Side-chain swaps in a minibinder against restriction endonuclease subunit S

The target is restriction endonuclease subunit S from Enterobacterales, possibly a single domain of it.

Target sequence: MAKYKAYPEYKDSGVEWLGKIPNHWTTLAIKHVAQLNPSKSCIGIEKMKGMCSFIPMEKLKFNSLSVDDVKDVSDVYNGYTYFENEDILIAKVTPCFENKNMVVAHNLHNGIGFGSSEIYVLRCNDIINNDFLFYRLQEDNFMSIAEGAMTGAGGLKRVPSDILNNFKFGLPRIKEQSIIGFVE

Starting binder: DVELERELDRVGEENNATYERLRQARAQAKRELTPEVRAEIASNEARLEVLAEQIFGLGDALQ

Computed backbone of the complex, before any changes:
């Protein structure tokens, strides 16, 4: 969050926990800037014939992704969660979520991966930088809201998808996002 | 305003879909560069600019 210069004007965001945001920022929900669990039907024929990274839950940790396991797409296409390089991967189940086990995917084999059904995938659209969104997901306001909403039977609690999709935050214009994303 | 939020949701969905079409057109261009694929890329890029401005305008109006 470190900024070298304060913004000149602020406005109410309209969201209680968000408070005030810079005047030129827009309050949006995650569903307006990213697609949750994008369809695997968009995979091209060439990639369908090839290999991919395979990511069980133990390979997804805080800002870390182990991409050493490679499988044929045909072996893992059904029954597993699909993602690509640049997607944000989020472990949705306790205690992995509370440990902030999430990452921006990089270096996937053939640029694609399949993994645990306990992974949420966010694919950013053109108005948001994925690193910017990734750092917003690690903030206490998001984590507190999501942890407080976790539900589930059998001792396995999960973040509901609606909580993720409807979470609101302040969005700067795209060039500003890349500057903010470089600051811790 | 419920109607503004519904419109933002609709425009957001359209933006996500148009962006996905752009991604697929660029992947096709890497495999096969044709005038049709180049035109699709240009069309999707132009549409994304319009949608981005709508999203920011609608989101700001909900403040």
């Amino acid at each position: 969050m470190a900024k070298y210069k304060a913004y000149p004007e602020y406005k109410d965001s309209g969201v209680e926990w968000l408070g005030k945001i810079p005047n030129h920022w827009t309050t949006l929900a995650i569903k307006h800037v990213a697609q949750l669990n994008p369809s695997k039907s968009c995979i091209g024929i060439e990639k369908m014939k090839g290999m991919c990274s395979f990511i069980p839950m133990e390979k997804l940790k805080f800002n870390s992704l182990s991409v050493d396991d490679v499988k044929d797409v045909s072996d893992v296409y059904n029954g597993y969660t699909y993602f690509e390089n640049e997607d944000i991967l989020i472990a949705k189940v306790t205690p992995c979520f509370e440990n902030k086990n999430m990452v921006v995917a990089h270096n996937l084999h053939n640029g694609i991966g399949f993994g645990s059904s306990e992974i949420y995938v966010l694919r950013c659209n053109d108005i948001i930088n994925n690193d910017f969104l990734f750092y917003r997901l690690q903030e206490d306001n998001f984590m507190s809201i999501a942890e407080g909403a976790m539900t589930g039977a059998g001792g396995l609690k999960r973040v509901p998808s609606d909580i993720l999709n409807n979470f609101k935050f302040g969005l700067p214009r795209i060039k500003e996002q890349s500057i903010i994303g470089f600051v811790e | 305003d419920v109607e503004l939020e519904r419109e933002l949701d609709r425009v957001g969905e359209e933006n996500n879909a148009t962006y996905e079409r752009l991604r697929q057109a660029r992947a096709q261009a890497k495999r096969e560069l044709t005038p049709e694929v180049r035109a699709e890329i240009a069309s999707n890029e132009a549409r994304l600019e319009v949608l981005a401005e709508q999203i920011f305008g609608l989101g700001d109006a909900l403040q």

Every structure and every change in binding described here comes from prediction rather than measurement.

Is binding predicted to be preserved when the starting binder takes A52K and Q63N? Result: No, predicted binding is greatly reduced. In the parent sequence, A52 on the second helix just grazes the target's D126 and I127, while Q63, the last residue, rests on target S13 and hydrogen-bonds to T27. The candidate cannot be placed on the target with confidence. Lysine might crowd the first site, or the shorter asparagine might fall short at the second, but the effects cannot be separated.

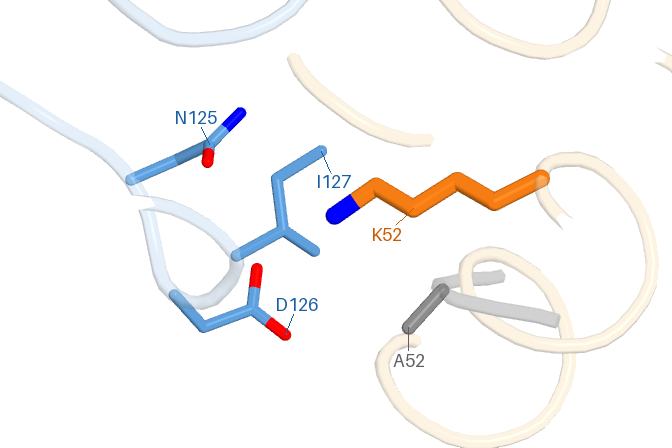
A52K overlaid on the parent's pose near target N125, D126 and I127, with the old side chain gray, the new one orange and target residues blue. The close-ups each come from a single predicted structure, whose polar contacts are dashed; the description keeps to bonds found in a majority of the models.

Do D9E and R31M strengthen the modelled binding? Result: No, it gets far weaker. The binder's D9, on the first helix, forms a salt bridge with target K31 and a hydrogen bond with H32, whereas the binder's R31 only brushes target E46. No reliable pose emerges. Glutamate keeps the charge but carries it a carbon farther out, which may spoil the fit, although R31M could also be responsible.

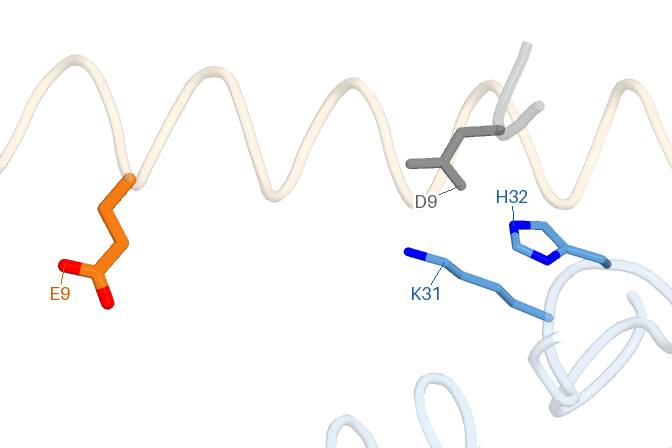
D9E overlaid on the parent's pose beside target K31 and H32.

What does G12A do to the predicted strength of the complex? Result: It weakens it greatly. G12, in the binder's first helix, has no lasting contact with the target, and the alanine candidate finds no dependable pose. Alanine adds only a methyl group and usually favors a helix, so neither the contacts nor simple chemistry explains the loss.

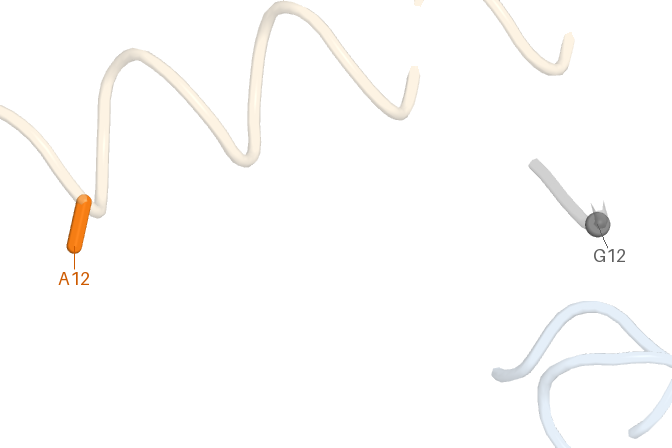
G12A overlaid on the parent's pose, with no target residue near enough to draw.

Claim: the D9H candidate and the parent sequence are predicted to bind about equally. True or false? Result: False; the candidate is expected to bind far worse. Its placement is uncertain, and this time position 9 alone has changed. Histidine offers target K31 no negative charge and brings a bulky ring toward H32. Together with the glutamate candidate, this suggests that the site wants both aspartate's charge and its short reach.

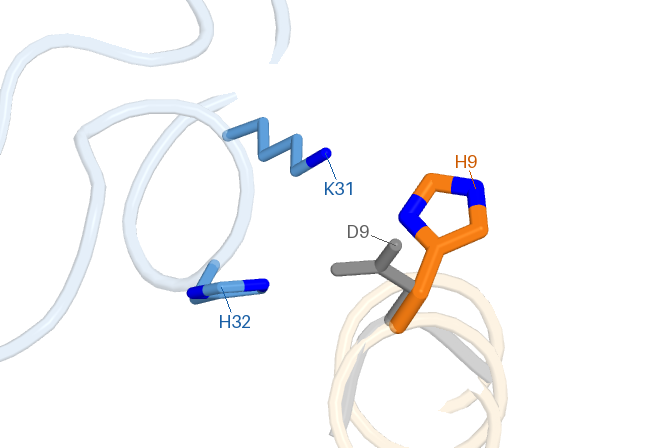
D9H beside target K31 and H32.

With R23S and F56Y, is the binder expected to hold on more tightly? Result: Seemingly not; its predicted grip loosens sharply. The binder's R23, on the first helix, pairs with target E84 and lies against R123 despite their like charges. Its F56, on the second, nestles among target T26, I127, L171 and R173. The candidate has no trustworthy pose. Serine can replace neither arginine's reach nor its charge, and tyrosine brings a hydroxyl into a partly hydrophobic site, so either swap could contribute.

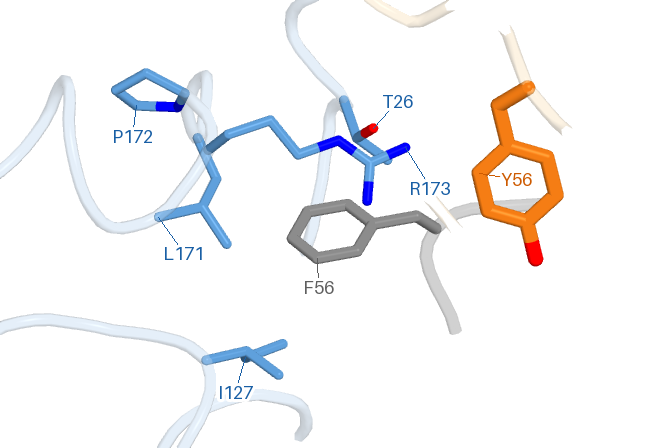
F56Y overlaid on the parent's pose among target T26, I127, L171, P172 and R173.

Is it true that G59I would leave predicted binding unaffected? Result: No, it would drop. G59, late in the binder's second helix, lightly touches target T26, T27 and L28. Isoleucine settles against T26 and L28, but the binder's L8 and I55 both lose L28, and its E5 loses a salt bridge to target K168. The branched side chain probably acts as a wedge where glycine lets the helix lie close.

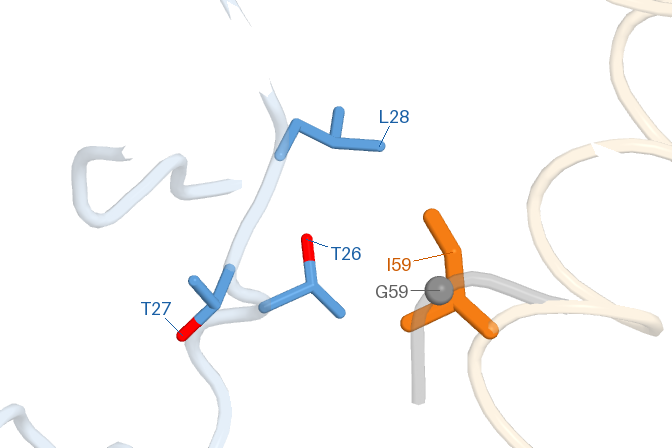
G59I beside target T26, T27 and L28.

Is modelled binding preserved in the N16R candidate? Result: No, it is greatly reduced. N16, midway along the binder's first helix, hydrogen-bonds to the backbone of target K31 and to N125. With arginine, no convincing pose is found. Arginine can donate hydrogen bonds too, but it may be too long for partners this close, and its charge may be unwelcome near K31.

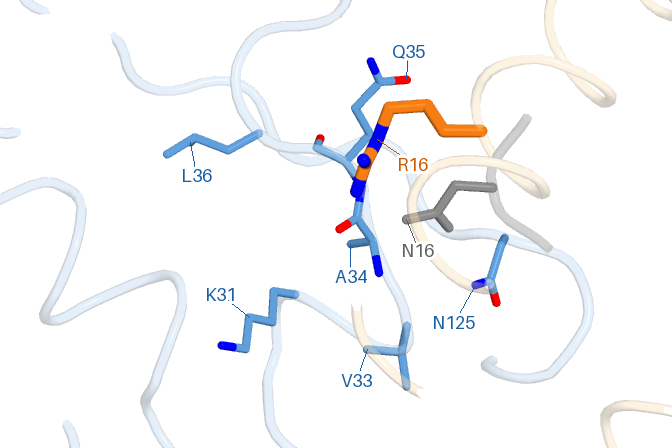
N16R overlaid on the parent's pose near target K31, V33, A34, Q35, L36 and N125.

Do E20Q and A27E strengthen the predicted binding? Result: No, it stays about the same. Both lie on the binder's first helix. E20 forms a salt bridge with target R123, and neutral glutamine simply rests against that arginine. A27 has no steady partner, and glutamate there only skims target K47. Elsewhere, the binder's N16 gains a hydrogen bond to the backbone of target A34, while E5 loses K168. Both salt bridges appear dispensable, or at least easily offset. The parent sequence is kept.

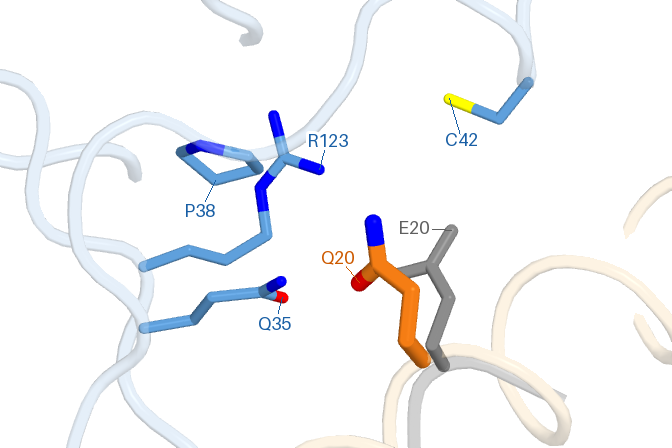
E20Q near target Q35, P38, C42 and R123.

What do R23Q and A52F do to the computed strength of the complex? Result: They weaken it severely. The candidate has no credible placement. Glutamine at binder position 23 cannot keep the salt bridge to target E84, and phenylalanine puts a rigid ring where A52 only grazes target D126 and I127. Lost charge and crowding are both plausible, and neither is tested alone here.

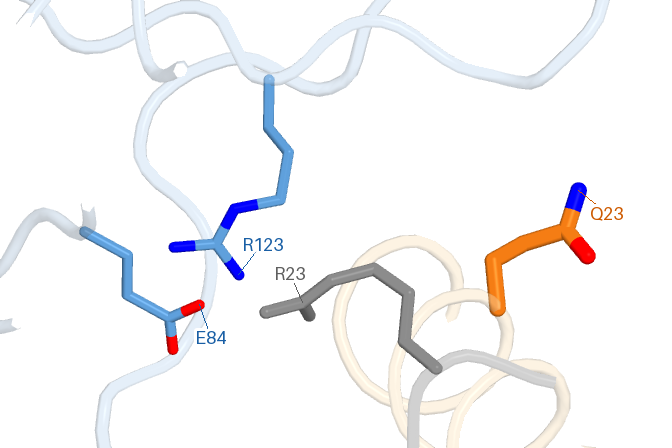
R23Q overlaid on the parent's pose beside target E84 and R123.

Claim: the candidate with E5M and L8I is predicted to bind about as well as the parent sequence. True or false? Result: False; its predicted binding is far worse. Early in the binder's first helix, E5 pairs with target K168 and L8 lies against L28 and H32. The candidate's pose is unresolved. Since the K168 bridge has already disappeared once without a net cost, suspicion leans toward isoleucine, which branches nearer the backbone than leucine and suits helices less well. The paired swaps leave that unproven.

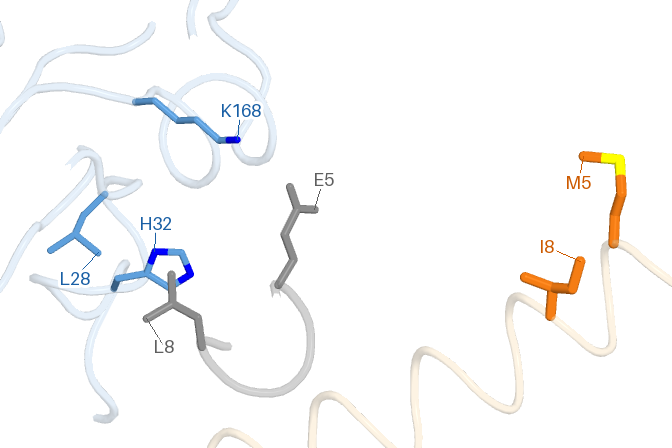
L8I and E5M overlaid on the parent's pose near target L28, H32 and K168.

Is the G59L candidate expected to hold the target more tightly? Result: Seemingly not; its modelled grip loosens greatly. Like isoleucine, leucine meets target T26 and L28 while the binder's L8 and I55 lose L28. Now I55 loses target I127 as well. Both shapes displace existing packing, so bulk itself is the likely problem at position 59.

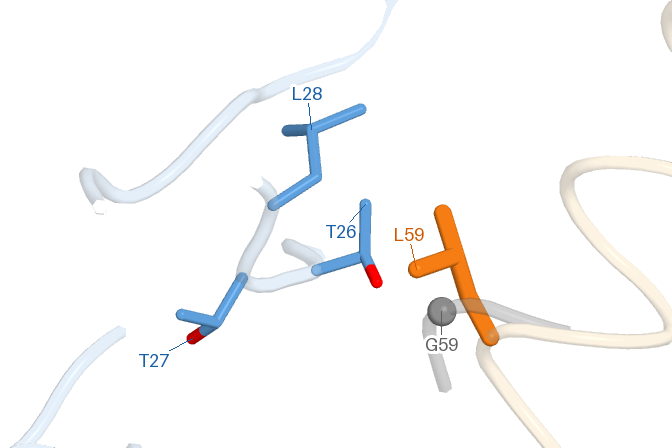
G59L beside target T26, T27 and L28.

Is it true that E53R would leave computed binding unaffected? Result: No, it would drop steeply. E53, on the binder's second helix, forms a salt bridge with target R173, and the arginine candidate cannot be positioned reliably. Reversing the charge presumably turns attraction into repulsion, right beside the site that holds the binder's F56.

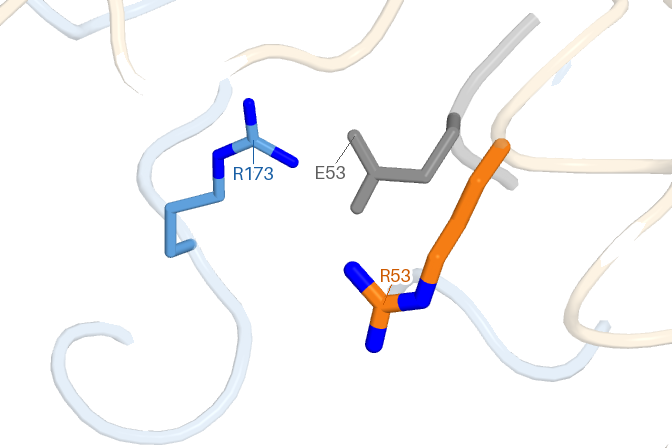
E53R overlaid on the parent's pose beside target R173.

Is predicted binding preserved in the R23E candidate? Result: No, it is heavily reduced. Glutamate might seem a good partner for target R123, but it also gives up the salt bridge with target E84 and shares that residue's charge. No dependable pose results. This lone swap suggests that pairing with E84 outweighs any repulsion from R123, in keeping with the candidates that carry serine or glutamine here.

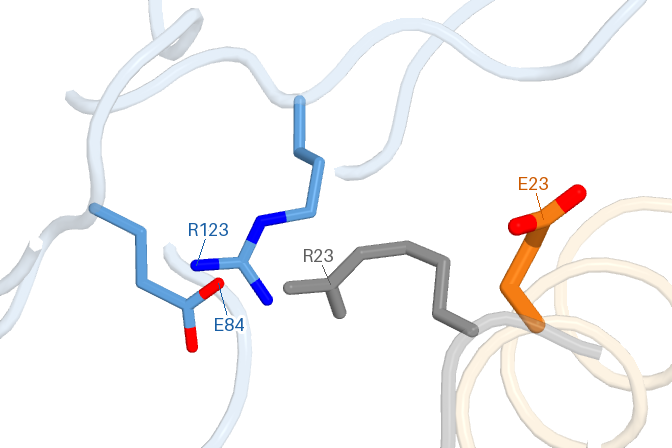
R23E overlaid on the parent's pose beside target E84 and R123.

Does L48K strengthen the modelled binding? Result: No, it stays about the same. L48, on the binder's second helix, leans on target D126. Lysine does likewise without forming a salt bridge, and the binder's D60 picks up a hydrogen bond to target T26. Lysine's hydrocarbon stem probably stands in for leucine. The parent sequence remains the starting binder.

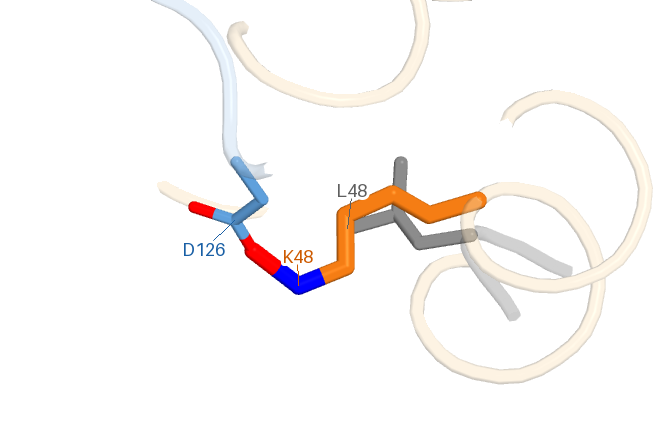
L48K beside target D126.

What do N16H and E20Q do to the predicted strength of the complex? Result: They strengthen it greatly. Histidine at binder position 16 keeps the hydrogen bond to the backbone of target K31, gives up the one to N125, bonds to the backbone of A34, and packs against A34 and Q35. Q20 trades the salt bridge for glancing contact with target C42 and R123. Farther away, the binder's D60 gains a hydrogen bond and packing with target T26, while Q63 loses its bond to T27.

A compact ring that both donates a hydrogen bond and covers surface may suit this spot better than asparagine or long arginine. E20Q made little difference alongside A27E, which points toward histidine, but N16H is never tested alone and the gain belongs to the pair. This candidate becomes the parent sequence.

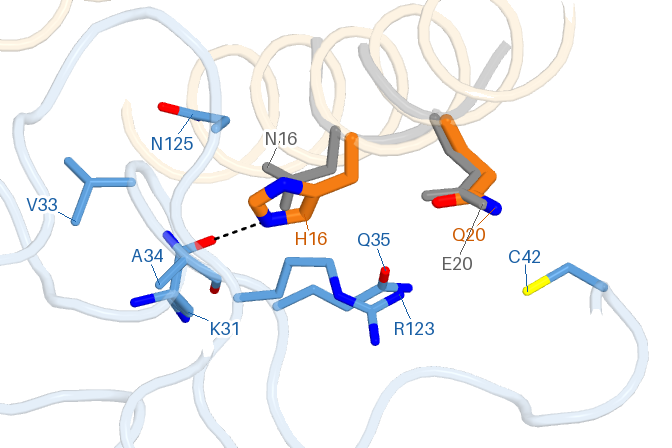
N16H and E20Q near target K31, V33, A34, Q35, C42, R123 and N125.

Claim: adding G12A to this new parent sequence leaves predicted binding about equal. True or false? Result: False; the candidate is expected to bind better. Where glycine has no steady contact, alanine now packs against target H32. The binder's Q63 regains its hydrogen bond to target T27 and lies against it, leaving its packing on K11, while H16 loses its bond to the A34 backbone.

The same swap was very costly in the starting binder. Perhaps H16 and Q20 seat the helix so that the methyl group fits, though the contacts do not settle this. A swap's value evidently depends on the sequence around it. G12A is carried forward.

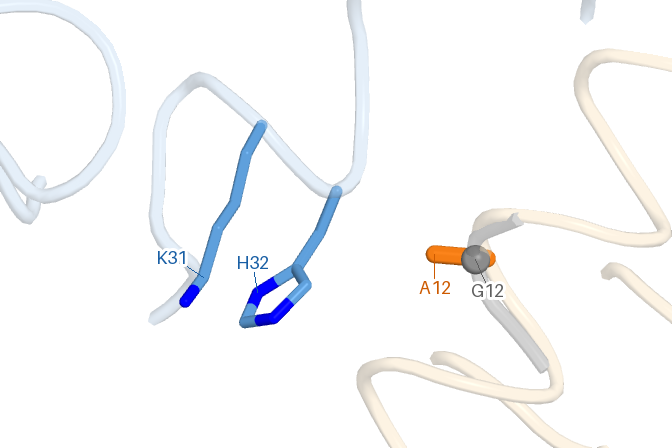
G12A beside target K31 and H32.

With Y19V and Q20M, is the binder expected to hold on more tightly? Result: Seemingly not; its predicted grip loosens markedly. Y19, on the binder's first helix, lies against target N125 and D126, and valine still touches both. Methionine at position 20 only grazes target R123. However, the binder's R23 loses its salt bridge to target E84, and D60 stops packing on T26. Small, branched valine may support the helix less well than tyrosine's broad ring, but methionine could share the blame.

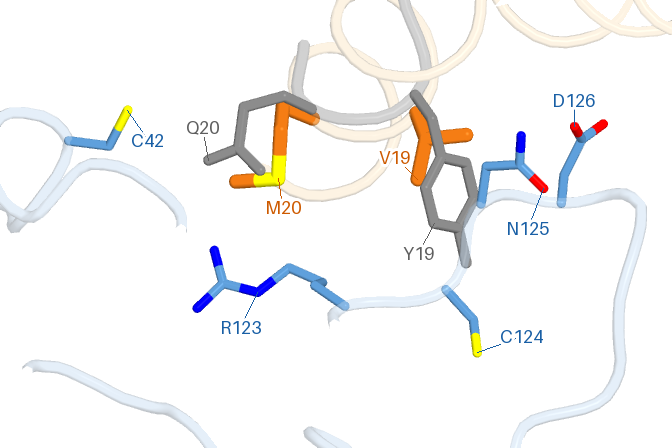
Y19V and Q20M near target C42, R123, C124, N125 and D126.

Is it true that A52R and F56Y would leave modelled binding unaffected? Result: Yes, essentially unaffected. Arginine at binder position 52 packs against target D126 and I127 and forms a salt bridge with D126. Tyrosine at 56 keeps target R173 but loses phenylalanine's contacts with T26, I127 and L171. The binder's E53 also loses its bridge to R173, and R23 no longer lies against target R123. A gain at 52 may be cancelling a loss at 56, though neither is isolated. The parent sequence stands.

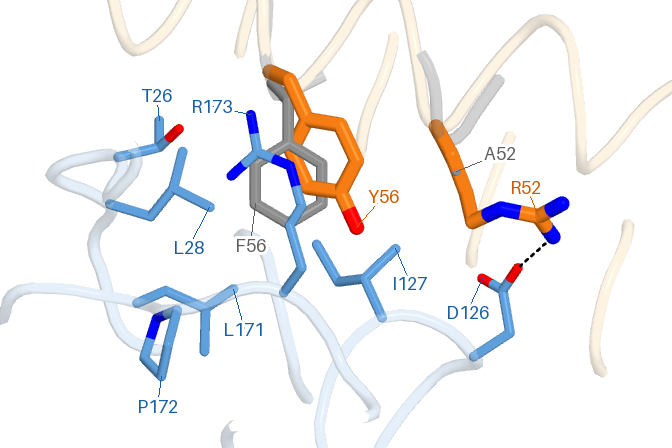
F56Y and A52R near target T26, L28, D126, I127, L171, P172 and R173.

The best design overall carries G12A, N16H and E20Q. It has a confidently modelled interface and is predicted to bind far better than the starting binder.

Final binder: DVELERELDRVAEENHATYQRLRQARAQAKRELTPEVRAEIASNEARLEVLAEQIFGLGDALQ

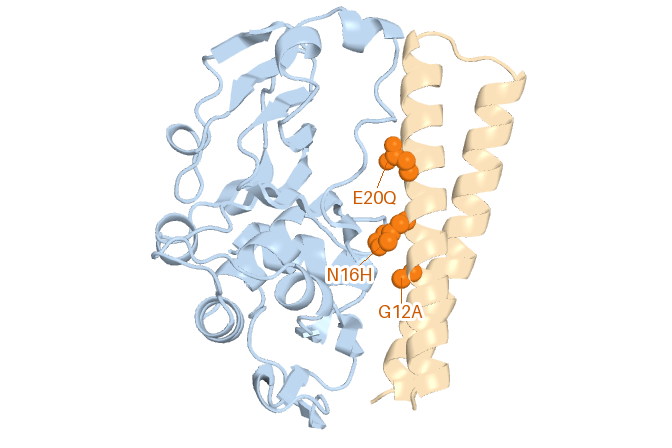
The whole final complex, with the target pale blue, the binder pale orange and the side chains that differ from the start as orange spheres.

So what does this target want from a binder? On the first helix, the predictions favor leucine at 8 against target L28 and H32, and a short acid at 9 for K31 and H32. They favor histidine at 16, paired with glutamine at 20; in the final model the histidine bonds to the target's K31 backbone and packs on V33, A34, Q35 and N125. With that pair present, alanine is preferred at 12. The binder's N15 and Y19 hold target N125 and D126, and position 23 appears to need a long, positive side chain for E84.

On the second helix, the predictions favor an acid at 53 for target R173, hydrophobic I55 and F56 over the patch formed by T26, L28, I127 and L171, and glycine at 59. The binder's D60 and Q63 finish the interface with hydrogen bonds around target T26 and T27. Position 48 accepts leucine or lysine, and the salt bridges from 5 and 20 appear optional. The changes to avoid are bulk at 59, charge reversal at 23 or 53, histidine at 9, arginine at 16, and probably any other swap that wins a local contact by loosening those around it.